Changes to a minibinder against a DUF4442 protein

The target is a DUF4442 domain-containing protein from an Actinomycetes bacterium.

Target sequence: MNSDTASQATDPASLTAAMRATAPMLETLGVEVLELGERVRIRMPNEERIRNHVGGPHAGAIFTLGETTAATLMMVRLGHLLDRAVPLAVSGEIRWSKLAQCAVIAEATMSVDPAELEREFLSGGRPEWSTDITFTREDDGAPCAAMSVVLTLVRPRADPPR

Starting binder sequence: LSEVVYRVSDKLRERLGDRLIAIYVYPIERESEDPDEWWYEIKLFVFNKNGVVVAKKFKVSSKDTDVDKVVDKIISEI

Co-folded model of the target and the binder:
């Protein structure tokens, strides 16, 4: 592998497989990473096992897709810090605005430059930032939900319990 | 966390360089008769030698003081 290959976008198919290998919930949702980088896009098919009473993905599955997409964005932008930084959710909200009866695509973006978050953390701070997730229906591209998560990075305790 | 596991993660980051996508470290519960022994899981998302993203998990003890040996073993399994 050369540095040009490593600096290009991570292969979405291989990341999909890697994530599903370590997270059974993601297998259950059938998630497929479509795009990685400054934004992350993940597809969730409208499979019977997650379908609600009107033929579309359950509202809870849509929320879980959003959380997954935000976590994946954090992993690809800040993952090198996660041996020392514990990510914690401060708050989260979702609004479901339209019925989806098809696969749903979530797109996550961060409100701040990850480099600024890293610098603040390494200086001893506790950065706090927002990740916004939009959800669109695959069949017509229309928005169907919007989610926001506020995250922070903290340091683990120096002495583990026990 | 234990100094041992931080030294392991530091060396992994150094050895993997641009191949490293994410490194997570968290304590895990494991039975030990040694009251000073703590166990940790290291989870890596990393490019393997063929440029494919893989996820790997490794358990490390606070008593694994030969850090280079632990790191060599982990790298060899990627």
């Amino acid at each position: 592998m050369n540095s040009d290959t490593a600096s290009q976008a991570t292969d979405p198919a291989s990341l999909t497989a890697a994530m599903r290998a370590t997270a059974p919930m993601l297998e259950t949702l059938g998630v497929e990473v479509l795009e990685l980088g400054e934004r992350v896009r993940i597809r969730m098919p409208n499979e019977e096992r997650i379908r609600n009473h009107v033929g579309g993905p359950h509202a809870g599955a849509i929320f879980t897709l959003g959380e997954t997409t935000a976590a994946t964005l954090m992993m690809v932008r800040l993952g090198h810090l996660l041996d020392r930084a514990v990510p914690l959710a401060v708050s989260g909200e979702i609004r479901w605005s339209k019925l989806a009866q098809c696969a749903v695509i979530a797109e996550a973006t961060m409100s701040v430059d990850p480099a600024e978050l890293e610098r603040e953390f390494l200086s001893g701070g506790r950065p706090e930032w927002s990740t916004d997730i939009t959800f669109t229906r695959e069949d017509d591209g229309a928005p169907c939900a919007a989610m926001s998560v506020v995250l922070t990075l903290v340091r683990p305790r120096a002495d583990p319990p026990r | 966390l234990s100094e041992v596991v931080y030294r392991v993660s530091d060396k992994l980051r150094e050895r993997l360089g641009d191949r490293l996508i994410a490194i997570y470290v968290y304590p895990i519960e494991r039975e030990s008769e040694d009251p000073d022994e703590w166990w940790y899981e290291i989870k890596l998302f990393v490019f393997n030698k063929n440029g494919v993203v893989v996820a790997k998990k490794f358990k490390v003890s606070s008593k694994d003081t030969d850090v280079d040996k632990v790191v060599d073993k982990i790298i060899s399994e990627i």

All structures and outcomes here are computed predictions, untested by experiment.

Candidate 1 makes Y6F+Y24E+A55S in the starting binder, which serves as the template (the best design so far). Binder Tyr6, Tyr24 and Ala55 rest against target Arg84, Leu82 and Ala18, respectively. What these changes do, basically, is cut predicted binding sharply. No reliable pose emerges, perhaps because charged Glu and polar Ser make poor partners for nonpolar side chains.

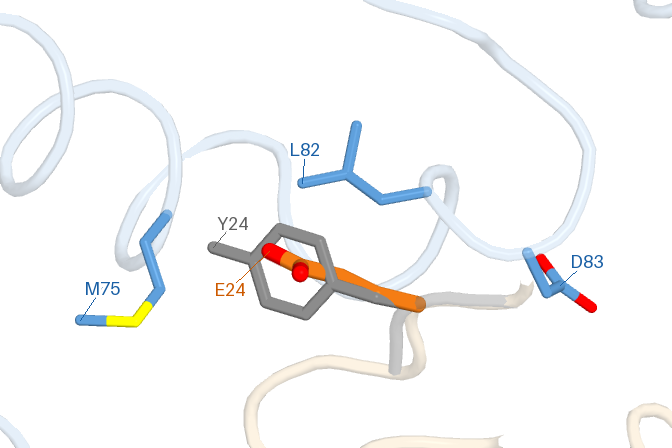
Y24E on the template's pose near target Leu82, with old side chain gray, new orange and target residues blue. Throughout, dashed lines are the polar contacts of just the one model drawn; a bond that most other predictions lack is treated as absent in the text.

Candidate 2 is S9K+F45S+K57W. Binder Ser9 hydrogen-bonds to target Asp83 and Arg84, Phe45 covers target Leu15, Ala18, Met19 and Met75, and Lys57 grazes target Thr22. The short version: much worse predicted binding. The binder cannot be placed with confidence. Stripping the ring from a hydrophobic patch is a plausible cause, though not an isolated one.

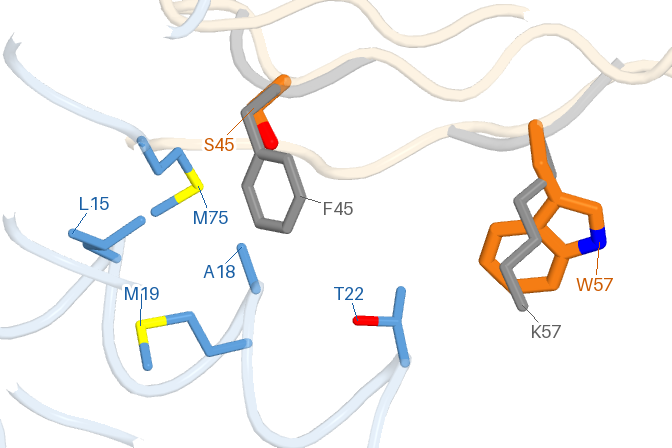
K57W and F45S on the template's pose, with target Ala18, Met19, Thr22 and Met75.

Candidate 3 is R19L+I21S+F45W. Binder Arg19 has no stable contact, Ile21 brushes target Thr10, Met75, Gly79 and His80, and Phe45 fills the hydrophobic patch. According to the prediction, this variant binds far worse than the template. Its pose is uncertain. Trp may be too bulky, or Ser21 may weaken the binder's first strand.

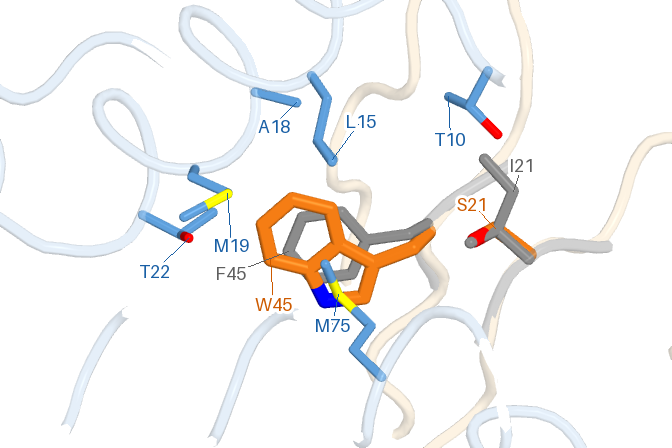
F45W and I21S on the template's pose, with target Thr10, Met19 and Met75.

Candidate 4 is Y6L+R13L+F45W. Besides Tyr6 and Phe45, it replaces binder Arg13, which forms a salt bridge with target Asp83 and a hydrogen bond to the His80 backbone, close to positive Arg84. Carrying these changes, the binder is severely impaired in predicted binding. No dependable pose is found. Leu can make neither polar bond, and Trp45 is again a suspect.

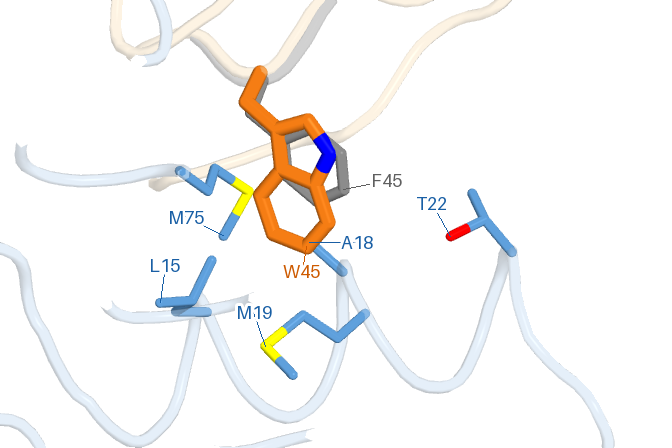
F45W on the template's pose, with target Leu15, Ala18, Met19 and Met75.

Candidate 5 is A22V+I23V+V25A, all in the first strand. Binder Ala22 sits against target Met75 and Gly79, Ile23 makes backbone hydrogen bonds with target Gly79 and Asp83, and Val25 touches that same Asp83. Their basic effect is a steep fall in predicted binding. The placement is unresolved. Val22 may push the paired backbones apart while the two smaller residues give up packing.

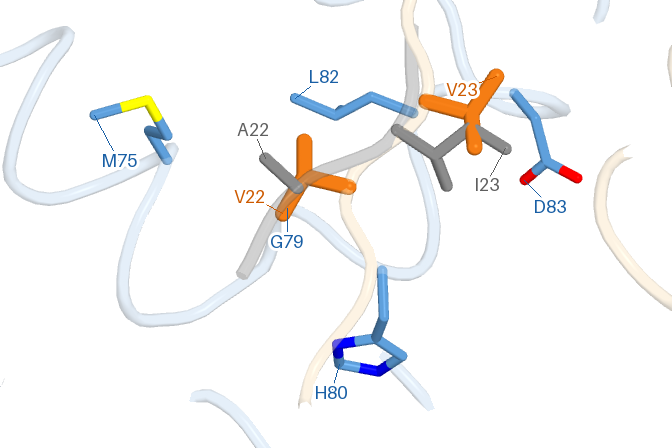
I23V and A22V on the template's pose, with target Met75, Gly79 and Asp83.

Candidate 6 is R13K, at the binder helix position that bonds to target His80 and Asp83. In short: binding is expected to be better. Lys keeps both bonds and still lies near target Arg84, so the local contacts do not explain the gain. Elsewhere, binder Glu37 and Trp38 pick up target Arg162 and Asp159, while binder Leu1 loses a backbone bond to target Arg157. This becomes the template.

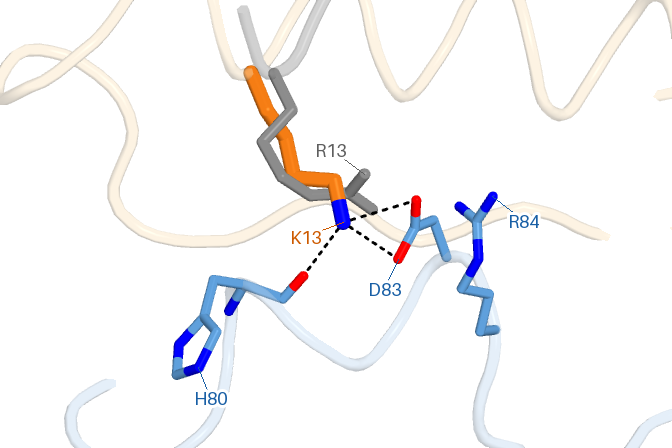
R13K with target His80, Asp83 and Arg84.

Candidate 7 is L1M+V53A+A55V. Binder Leu1 touches target Pro156. In the third strand, Val53 contacts target Ser14 and Leu15, and Ala55 meets target Ala18. The prediction has this variant binding better than the template. Met1 adds a backbone hydrogen bond with target Asp159, Ala53 retains only Leu15, and Val55 reaches target Ala21 as well as Ala18. Moving bulk along the strand may fit the target helix better, but the credit is shared. All three changes carry forward.

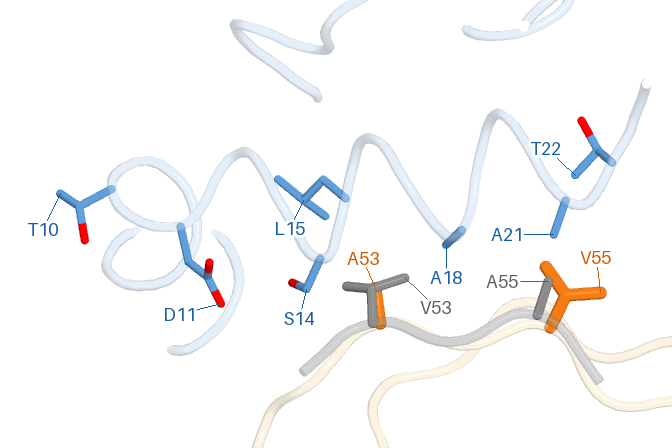
V53A and A55V with target Ser14, Leu15, Ala18 and Ala21.

Candidate 8 is W38K. Binder Trp38, in a loop, lies along the target's tail from Asp159 to Arg162. With this change, predicted binding is essentially unchanged. Lys only skims the tail, suggesting that the ring's packing there contributes little. The template keeps Trp38.

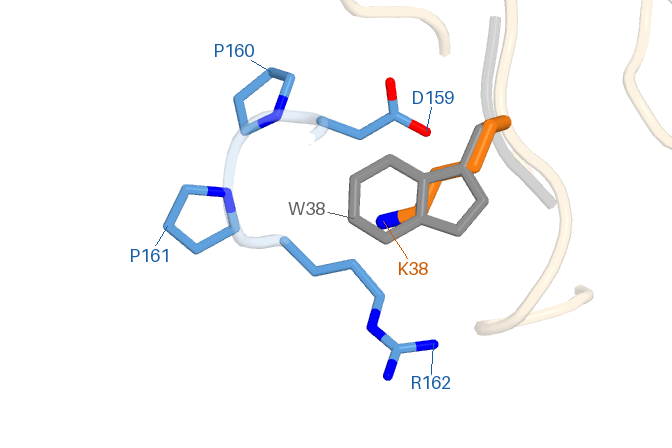
W38K with target Asp159, Pro160, Pro161 and Arg162.

Candidate 9 is S9Y+D10W+Y24I. Binder Ser9 hydrogen-bonds to target Asp83, Asp10 forms a salt bridge with target Arg84, and Tyr24 leans on target Leu82. What the trio does, basically, is greatly reduce expected binding. There is no trustworthy pose. Two large rings probably crowd this polar spot, and Trp cannot keep the salt bridge.

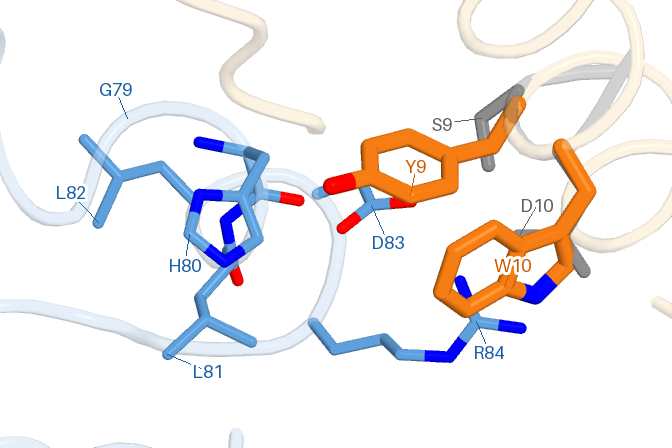
D10W and S9Y on the template's pose, with target His80, Asp83 and Arg84.

Candidate 10 is W38R+F47N+K59E. Binder Trp38 lines the tail, Phe47 touches target Thr5 and Leu15, and Lys59 has no lasting contact. The short version: binding is predicted to improve. Asn47 hydrogen-bonds to target Thr10, Glu59 stays out of contact, and Arg38 sits near the like charge of target Arg162. Binder Leu20, Ile21 and Ala53 gain packing with target His80, Thr10 and Ser14, respectively. An amide may suit the threonine's hydroxyl, though Asn47 is never tried alone. This is the new template.

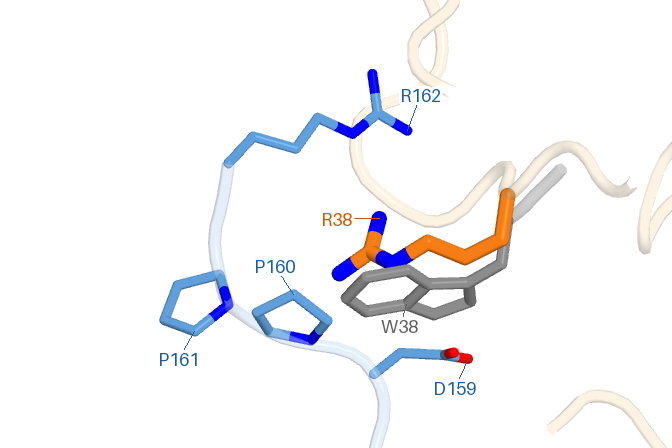
W38R with target Asp159, Pro160 and Arg162.

Candidate 11 is S9Y+R30K+F45D. Binder Ser9 bonds to target Asp83, Arg30 makes no regular contact, and Phe45 lies over target Ala18, Met19 and Met75. According to the prediction, this variant binds much more weakly than the template. No clear pose forms. Burying an acid against methionines should be costly, and Tyr9 may again be too large.

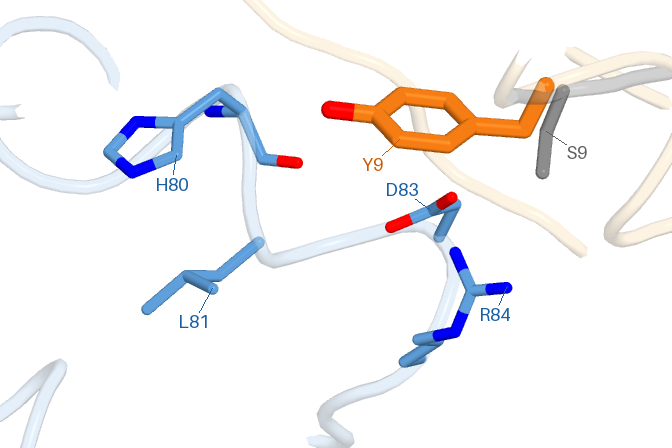
S9Y on the template's pose, with target His80, Asp83 and Arg84.

Candidate 12 is K13T, replacing the binder lysine that links target Asp83 and the His80 backbone. Carrying it, the binder is heavily impaired in modelled binding. This single change leaves the pose undetermined. Thr is neutral and probably too short to reach either partner, which points to these bonds as an anchor.

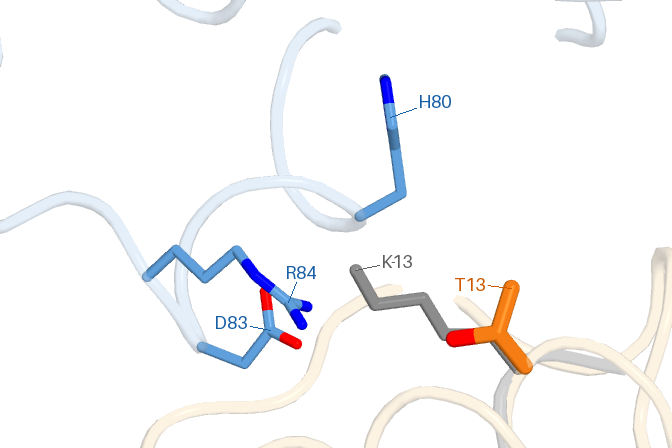
K13T on the template's pose, with target His80, Asp83 and Arg84.

Candidate 13 is A22I, where the binder's methyl group meets target Met75 and Gly79. What it does, basically, is lower predicted binding a great deal. Ile touches the same two residues, but binder Phe45 loses target Met75 and binder Leu20 loses target His80, while binder Pro27 gains target Pro160. The extra bulk seems to wedge neighboring contacts open.

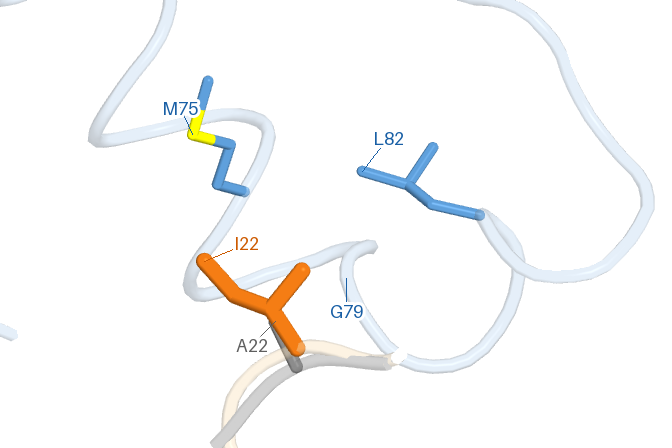
A22I with target Met75, Gly79 and Leu82.

Candidate 14 is K13R+V46A+V55A. Binder Lys13 holds target His80 and Asp83, Val46 has no consistent contact, and Val55 now touches target Ala18 and Thr22. In brief: worse computed binding. Arg13 keeps the polar bonds, but Ala55 loses Thr22, and binder Ile21 and Ile23 stop packing against target Thr10 and His80. The drop fits the earlier gains with Lys13 and Val55, although Ala46 could also weaken the fold.

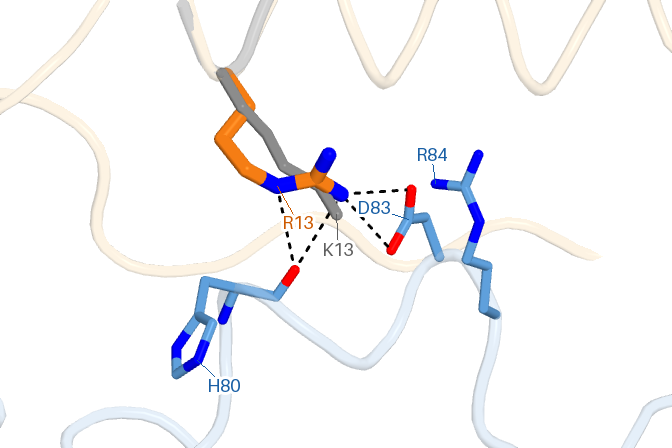
K13R with target His80, Asp83 and Arg84.

Candidate 15 is K13H+L20S+E37D. Binder Lys13 and Leu20 both contact target His80, with Lys13 also bridging to Asp83, and Glu37 makes a backbone hydrogen bond with target Arg162. The prediction puts its binding far below the template's. No convincing pose appears. His is shorter than Lys and mostly neutral, so it may fail as Thr does, while Ser20 offers less packing surface.

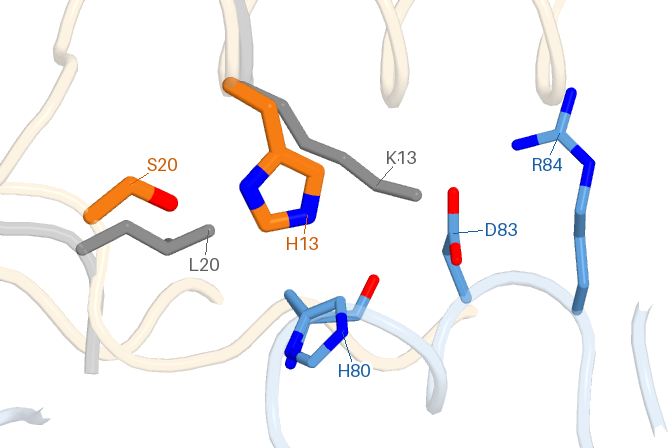
K13H and L20S on the template's pose, with target His80, Asp83 and Arg84.

Candidate 16 is S9H+A22Y+A53T. Binder Ser9 bonds to target Asp83, Ala22 fits against target Met75 and Gly79, and Ala53 meets target Ser14 and Leu15. With these changes, expected binding is greatly impaired. The complex has no settled arrangement. Tyr22 is a likely contributor, since even Ile is poorly tolerated there.

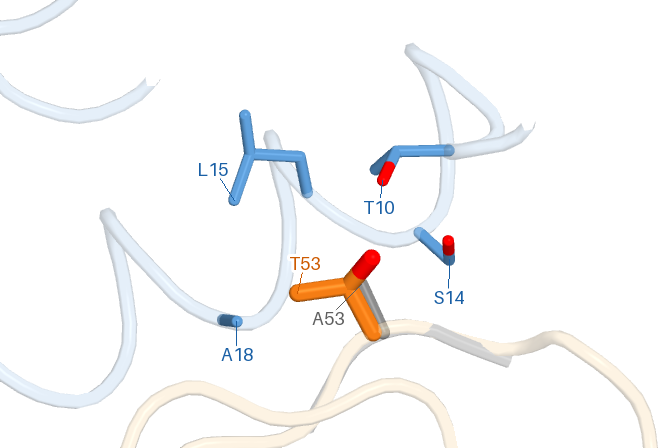
A53T on the template's pose, with target Thr10, Ser14 and Leu15.

The best design is candidate 10, carrying L1M+R13K+W38R+F47N+V53A+A55V+K59E. It has a confidently modelled interface and is predicted to bind far better than the start.

Final binder sequence: MSEVVYRVSDKLKERLGDRLIAIYVYPIERESEDPDERWYEIKLFVNNKNGVAVVKKFEVSSKDTDVDKVVDKIISEI

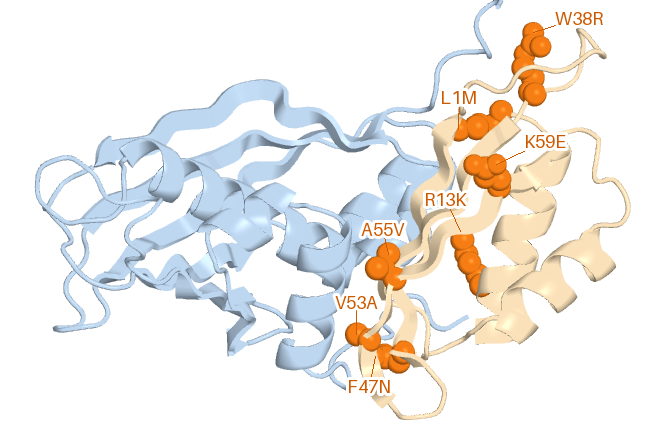
The final complex, with target pale blue, binder pale orange and changed side chains as orange spheres.

Against this target, the predictions favor a binder strand whose backbone pairs with target Gly79 and Asp83 through Ile23, with small Ala22 beside it. Binder position 13 needs a long, positive side chain for target Asp83 and the His80 backbone, preferably Lys. Bulk at 22 and a short, neutral residue at 13 are the clearest things to avoid, each shown by a single change.

The remaining preferences rest on combined changes. The predictions favor keeping Phe45 over target Ala18, Met19 and Met75, as every candidate with Ser, Asp or Trp there fares badly. They also favor small Ser9 and acidic Asp10 facing target Asp83 and Arg84, Tyr6 and Tyr24 against target Arg84 and Leu82, Ala53 and Val55 along the target's Ser14 to Thr22 helix, and polar Asn47 by target Thr10. Binder position 38, at the target's tail, appears tolerant and needs no aromatic ring.